Molecular recognition of FlgN by a two-helix minibinder

The surface that the binder covered on FlgN from Propionispora was largely helical, with leucine, isoleucine, valine and methionine side chains interspersed among charged and polar ones. The binder, 64 residues long, lay against it chiefly through its first helix, which a short loop joined to a second.

Target sequence, possibly one domain of the protein: MQMDQEIIGLLKRKLAVLDQIAANTEQQGRFVKKQQMTGLRRLLREREALIEELGGIVGALRGKSVPPDNYEVHSLQKTIKGRQHEILDTCHQVLQNAQLVKAEIFSQLHSTRTTYQLNSRYIYQWERPVPRTRINAKV

Starting binder: QQKEKKIKEERKELAAFLFIIIIRQQFRLIYFISDEDGDEDREKIIEILEKQAEELFKAMAEEA

In silico complex, binder last:
């Protein structure tokens, strides 16, 4: 009843966030092609916030009992699974392309930047600890 | 000419950093999306994420 509506609300939010991530990812592809780094930086900051919101929703759903007889819950879960499969396919393609591009760029770099300079310029701002008890929180 | 080369090199450094962020975000996204696929798959994804994070830090130290 009231618990079911809370779960339905969380699932609707999860679906909306997944759709926003998909749209953001599509824009990233265009900005990478054009080498528009300022726009890419903005898209990555937006994506970071979306990923954090997704993690919060997943965490909130983990503590709740899924009603077995609620048709809307099952329908939303089925829709979400379909969207997640689509996003996973895109993620794998983006990951492969990004690793190849990164390797190509790194092979061509001639500047002598230290790890400290990179951390204080770029990584430190992006790598504030990931919340909760995750093993990868220390990256 | 030398000023242009320095600016282009700085843009390459920024691009390399942004692609590192892209890679991390993809693994984090895969982790959250795969959360419901079972404990064994989650543990494997966590191990991959930890290895990728370690490789990222080592690669950046070597590039410096």
């Amino acid at each position: 009843m009231q618990m079911d509506q809370e779960i339905i609300g969380l699932l609707k939010r999860k679906l909306a966030v997944l759709d926003q991530i998909a749209a953001n990812t599509e824009q990233q592809g265009r900005f990478v092609k054009k080498q528009q780094m300022t726009g890419l930086r903005r898209l990555l900051r937006e994506r970071e916030a979306l990923i954090e919101e997704l993690g919060g929703i997943v965490g909130a759903l983990r503590g709740k009992s899924v009603p077995p007889d609620n048709y809307e819950v099952h329908s939303l879960q089925k829709t979400i699974k379909g969207r997640q499969h689509e996003i996973l396919d895109t993620c794998h393609q983006v990951l492969q392309n990004a690793q190849l591009v990164k390797a190509e760029i790194f092979s061509q770099l001639h500047s002598t930047r230290t790890t400290y300079q990179l951390n204080s310029r770029y990584i430190y701002q992006w790598e504030r600890p990931v919340p909760r008890t995750r093993i990868n929180a220390k990256v | 000419q030398q000023k242009e080369k320095k600016i282009k090199e700085e843009r390459k450094e920024l691009a390399a950093f942004l692609f590192i962020i892209i890679i991390r975000q993809q693994f984090r996204l895969i982790y959250f999306i795969s959360d419901e696929d079972g404990d064994e798959d989650r543990e494997k994804i966590i191990e991959i994420l930890e290895k990728q994070a370690e490789e990222l830090f080592k690669a950046m130290a070597e590039e410096a």

All structures and changes in binding described here came from computation, and none was measured in the laboratory. Each trial added mutations to the best design so far, the incumbent, and was compared with it.

In the first trial, binding was evaluated for Q26→M with L49→E, which together were predicted to hurt it. Q26, in the first helix, had hydrogen-bonded to the target's R47. Methionine packed more widely, reaching the target's T25, Q28 and C91, but could not supply that bond. Position 49, in the second helix, made no steady contact in either form. The lost bond may have mattered, although the pose also shifted and the mutations were not separated.

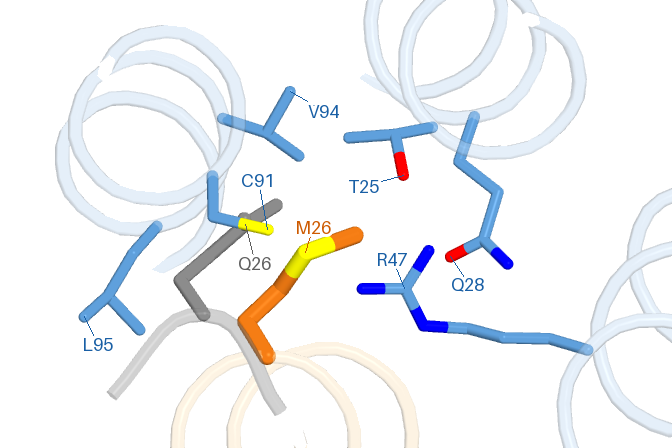
Q26→M near the target's Q28, R47, C91 and L95, with the old side chain gray, the new one orange and target residues blue. The close-ups each come from a single predicted structure, whose polar contacts are dashed; the discussion ignores those that don't recur across predictions.

With A15→F, predicted affinity improved over the incumbent. Alanine, in the first helix, had only grazed the target's M37 and I105. The phenylalanine ring packed against both and extended to the target's A98, V101 and K102 as the pose adjusted. It probably filled a hydrophobic hollow that a methyl group had left vacant. This variant became the incumbent.

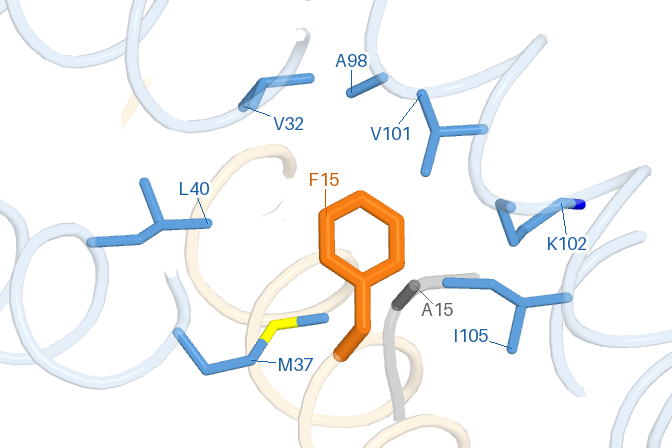
A15→F among the target's M37, A98, V101, K102 and I105.

The verdict on R11→E with R42→K was that modelled binding was essentially unaffected. R11 had hydrogen-bonded to the backbone of the target's Q35, whereas glutamate merely brushed the target's M37. In the second helix, K42 found a new contact with the target's L88. Either the bond was dispensable or gains in the shifted pose offset its loss. The incumbent stayed.

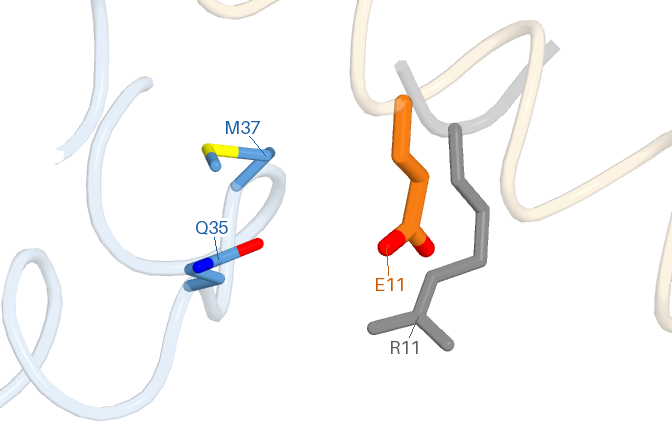
R11→E beside the target's Q35 and M37.

The Q25→A variant was impaired in predicted binding and was dropped. From the middle of the first helix, Q25 had hydrogen-bonded to the target's R47, E48 and L44 backbone while packing against its I51. Alanine kept only a backbone bond to the target's R47, and the binder took a different pose. An amide can both donate and accept hydrogen bonds, which probably suited this patch of mixed charge and helped fix the helix in place.

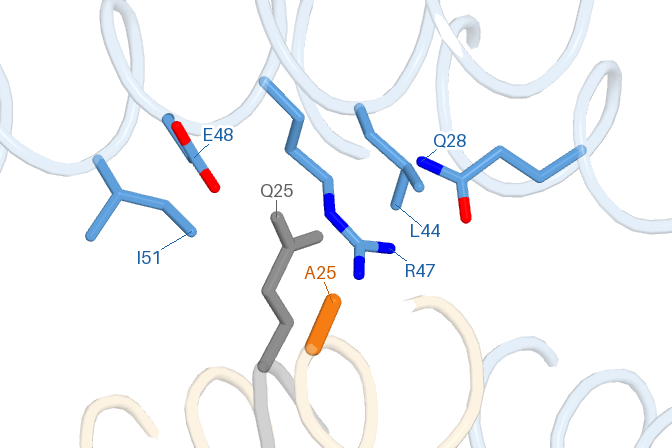
Q25→A facing the target's L44, R47, E48 and I51.

Evaluated together, E13→A and L14→V neither helped nor hurt predicted binding appreciably. E13 had no steady partner in the incumbent, nor did alanine find one, and valine preserved the packing of L14 on the target's M37. These first-helix positions appeared to tolerate smaller side chains, but the mutations were not kept.

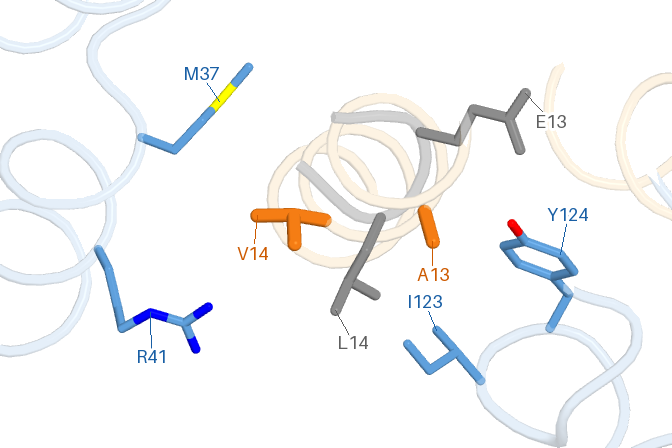
L14→V and E13→A with the target's M37, R41, I123 and Y124, the old binder laid onto the new pose.

After I20→L, computed affinity remained at about the incumbent's level. Isoleucine had lacked a steady contact, while its isomer reached the target's I123 in a shifted pose. The added nonpolar contact brought no evident benefit, and I20 stayed.

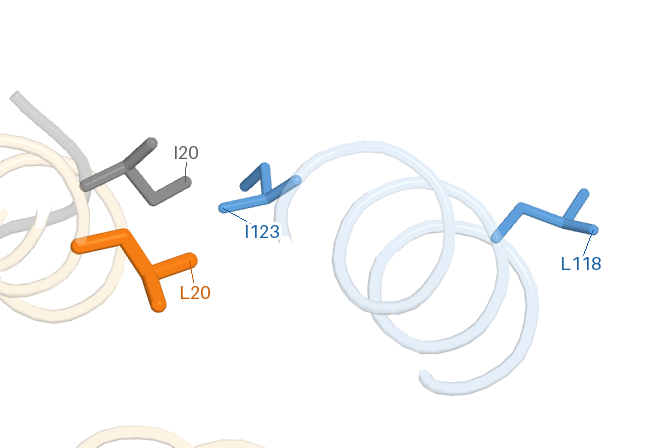
I20→L near the target's L118 and I123.

For L29→Y, the prediction was much poorer binding. L29, late in the first helix, had nestled against the target's I21, R47 and I51. With tyrosine, the binder could not be placed reliably, so no new contacts could be read. A rigid ring tipped with a hydroxyl was plausibly too large or too polar for the space that leucine occupied. The mutation was rejected.

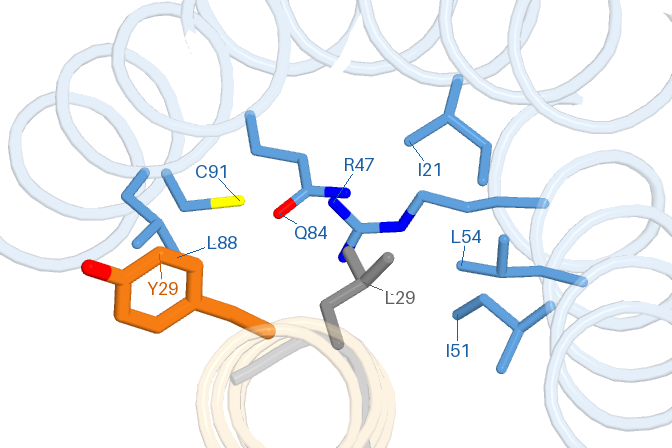
L29→Y by the target's I21, R47 and I51, the variant laid onto the earlier design's pose.

The variant carrying F27→W and R28→W was severely impaired in modelled binding and was discarded. F27 had rested on the target's W126, and R28 had formed salt bridges with the target's E48 and E52. No trustworthy pose emerged for the variant. Tryptophan cannot pair with carboxylates as arginine does, but the bulk of adjacent indole rings could also have been responsible.

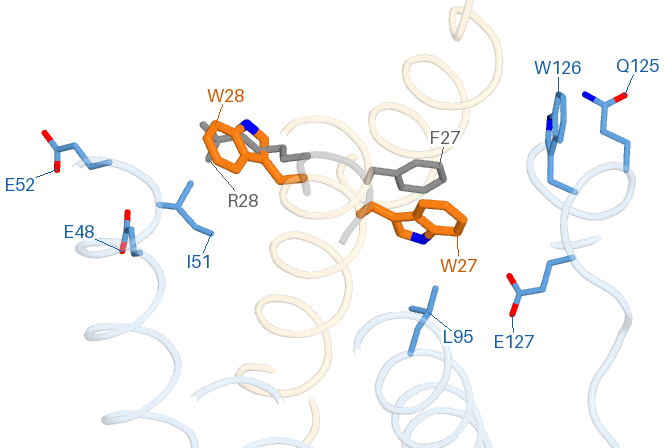
F27→W and R28→W with the target's E48, I51, E52 and W126.

Binding was next evaluated for F15→S with Q52→L, which were predicted to weaken it greatly. Serine gave up the ring's broad packing and only skimmed the target's M37 and I105. In the second helix, Q52 had hardly touched the target, and leucine made no steady contact. The binder's F19 moved onto the target's V32, M37 and V101, apparently without compensating. Given the earlier gain from A15→F alone, loss of the ring was the likelier cause. The incumbent stood.

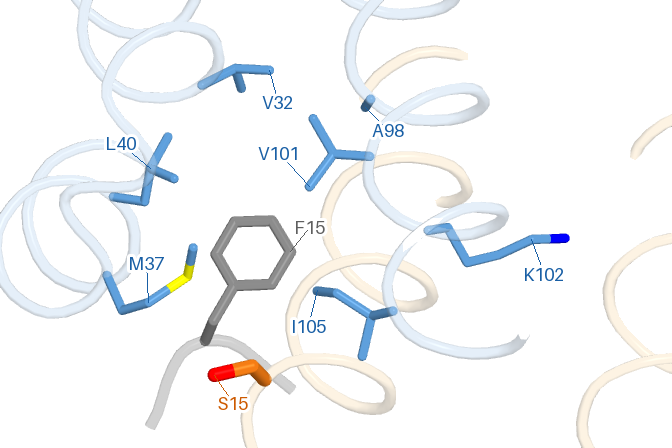
F15→S among the target's M37, A98, V101, K102 and I105.

With F32→L, predicted affinity was roughly retained. Near the end of the first helix, F32 had covered the target's I51, L54 and G55. Leucine lost the first of these but reached the target's V58, suggesting that this patch did not require an aromatic ring. The incumbent kept F32.

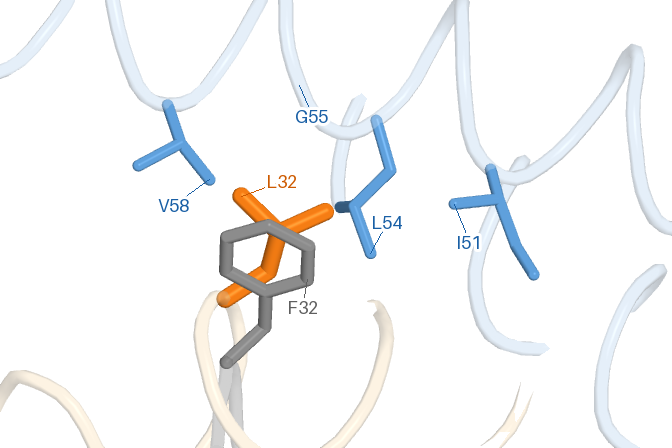
F32→L over the target's I51, L54, G55 and V58.

The combination of K12→Y and I33→F gave improved binding in the prediction. K12 had leaned on the target's I105, and tyrosine extended that contact to the target's K102 and F106. Toward the other end of the helix, F33 met the same target residues as isoleucine had: L18, Q84, I87 and L88. Wider coverage at one site or fuller packing at the other could have explained the gain, and neither mutation was tried alone. Both entered the incumbent.

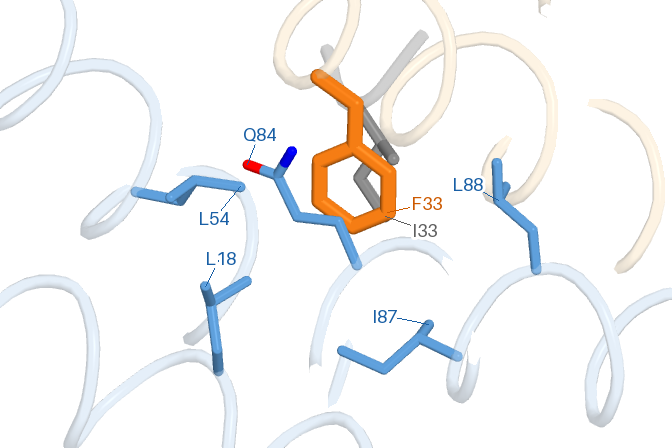
I33→F against the target's L18, Q84, I87 and L88.

The variant with R11→Y and I48→Y bound less well in the model and was set aside. Y11 still hydrogen-bonded to the target's Q35 and added packing on its M37 and I105. In the second helix, Y48 reached the target's H92 and L95, where isoleucine had made no steady contact. The binder's E9 left the target's L109, but the contacts offered no clear explanation for the decline.

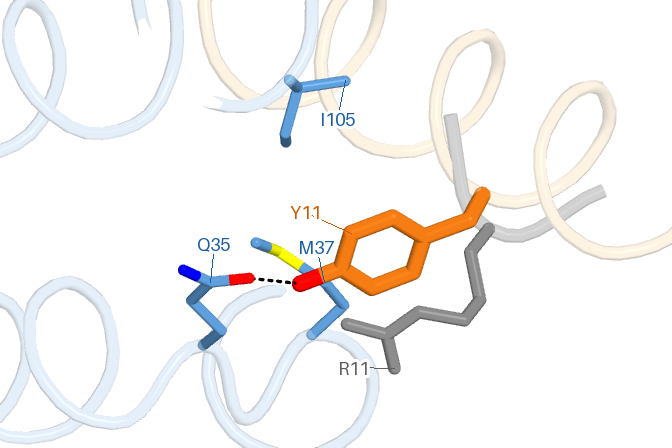
R11→Y beside the target's Q35, M37 and I105.

When R28→L and L29→Y were evaluated together, they were predicted to hurt binding severely. R28 had been paired with the target's E48 and E52, and L29 had packed on its I21 and I51. The variant had no dependable pose and was rejected. Since L29→Y alone had been similarly damaging in an earlier incumbent, this trial could not establish the worth of the salt bridges.

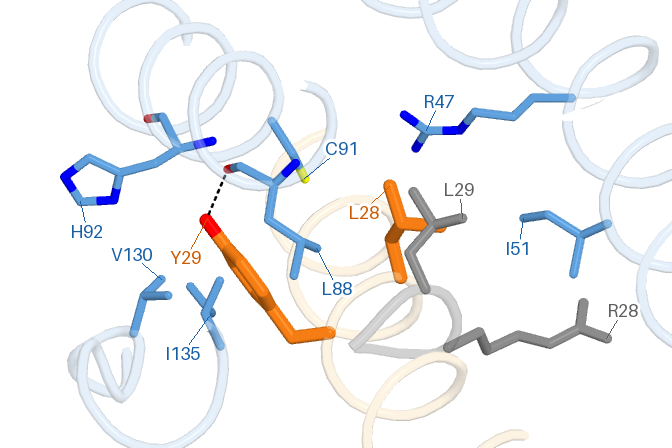
R28→L and L29→Y with the target's R47, I51, L88 and C91.

With D37→E, modelled affinity stayed close to that of the incumbent. In the binder's loop, aspartate had just brushed the target's K81, and the longer glutamate hydrogen-bonded to the target's Q84. Such a bond competes with water and may have been worth little. The mutation was not carried forward.

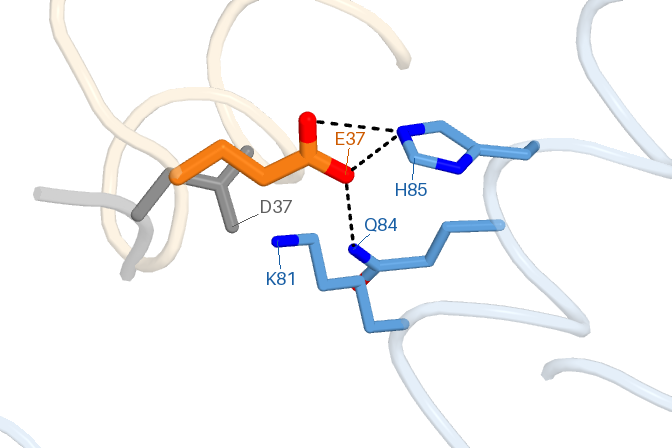
D37→E near the target's K81, Q84 and H85.

The outcome for L18→V was poorer predicted binding. The binder's L18, in the first helix, had spanned the target's M37, L40, R41 and L44. Valine, shorter by one carbon, kept the target's leucines but lost M37 and R41. The site probably needed the reach of leucine, which was retained, and valine's lower preference for helices may have added to the cost.

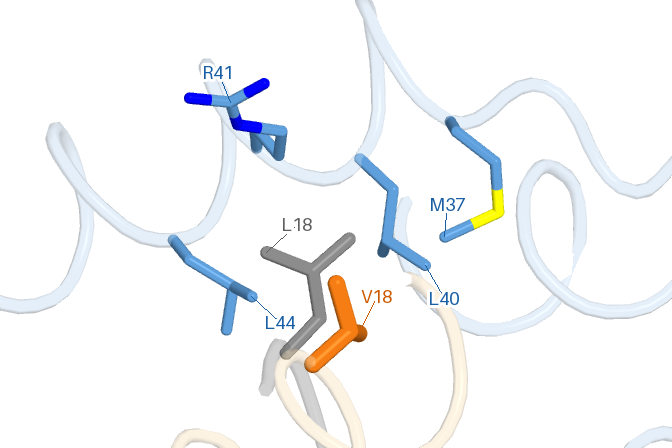
L18→V facing the target's M37, L40, R41 and L44.

The variant bearing K5→L and F32→E was about unchanged in computed binding. Near the start of the first helix, K5 had scarcely reached the target's L109, whereas leucine packed on its T112, R113 and Y116, and the binder's E9 gained a salt bridge to the target's R113. E32 held on to the target's L54 but lost its I51, G55 and V58. Gains at one end may have balanced losses at the other, or position 32 may simply have been tolerant. The incumbent remained.

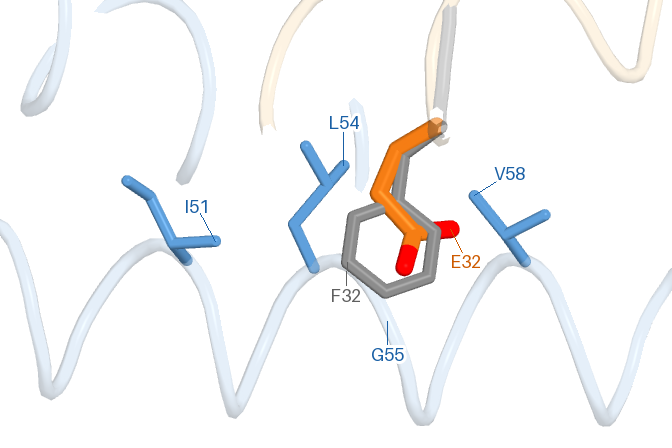
F32→E over the target's I51, L54, G55 and V58.

Binding was evaluated for F19→L with I45→A, which together were predicted to help it. F19 had contacted the target's L95, A98, Q99 and K102, while leucine kept only A98 and K102. I45 had no steady contact, and alanine lightly touched the target's L88. As the pose shifted, the binder's loop lost its salt bridges, but Q52 and L56 of its second helix settled on the target's L95 and K102, respectively. Smaller side chains may have let that helix seat better, though neither mutation could be credited alone. Both were adopted.

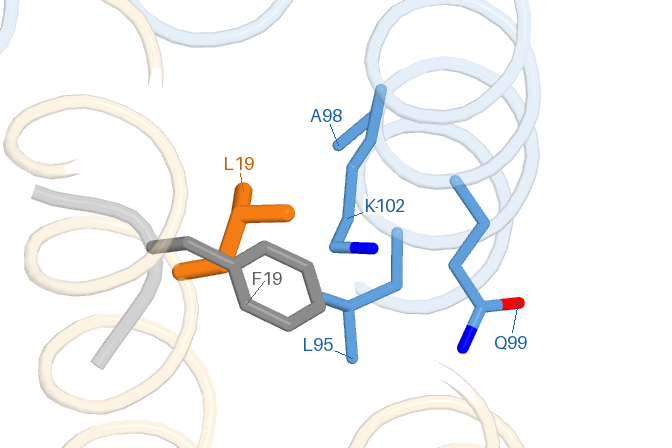
F19→L against the target's L95, A98, Q99 and K102.

The best design thus carried K12→Y, A15→F, F19→L, I33→F and I45→A. Its predicted binding was far better than that of the starting binder, and its interface was modelled with confidence.

Final binder: QQKEKKIKEERYELFAFLLIIIIRQQFRLIYFFSDEDGDEDREKAIEILEKQAEELFKAMAEEA

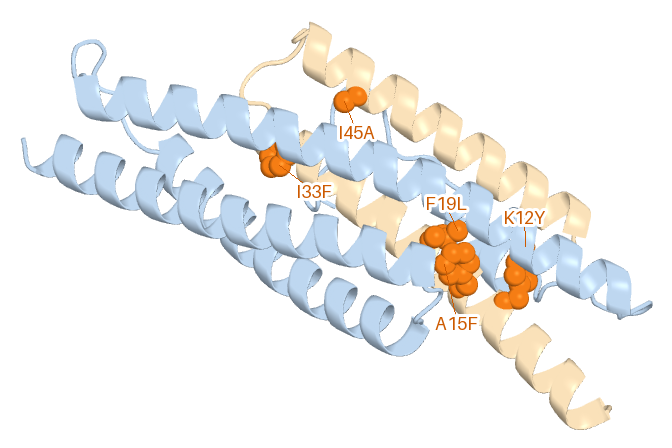
The whole final complex, with the target pale blue, the binder pale orange and side chains that differ from the start as orange spheres.

The predictions favored a first helix whose nonpolar side chains were sized to their sites. The clearest preferences were for a large hydrophobic ring at binder position 15, against the target's M37, V101 and I105; leucine at 18, spanning the target's M37 to L44; and a compact leucine at 29, on the target's I21 and I51. Among these, glutamine at 25 supplied hydrogen bonds to the target's R47 and E48. Support for aromatic residues at 12 and 33, and for smaller residues at 19 and 45, came only from paired mutations, as did the case for keeping Q26 and R28.

The predictions disfavored shrinking binder positions 15, 18 or 25, placing tyrosine at 29, and installing tryptophans at both 27 and 28. Positions 13, 14, 20, 32 and 37 tolerated the substitutions tried. Additional contacts did not by themselves raise predicted affinity, which appeared to depend more on filling the main hydrophobic sites while preserving the central hydrogen bonds.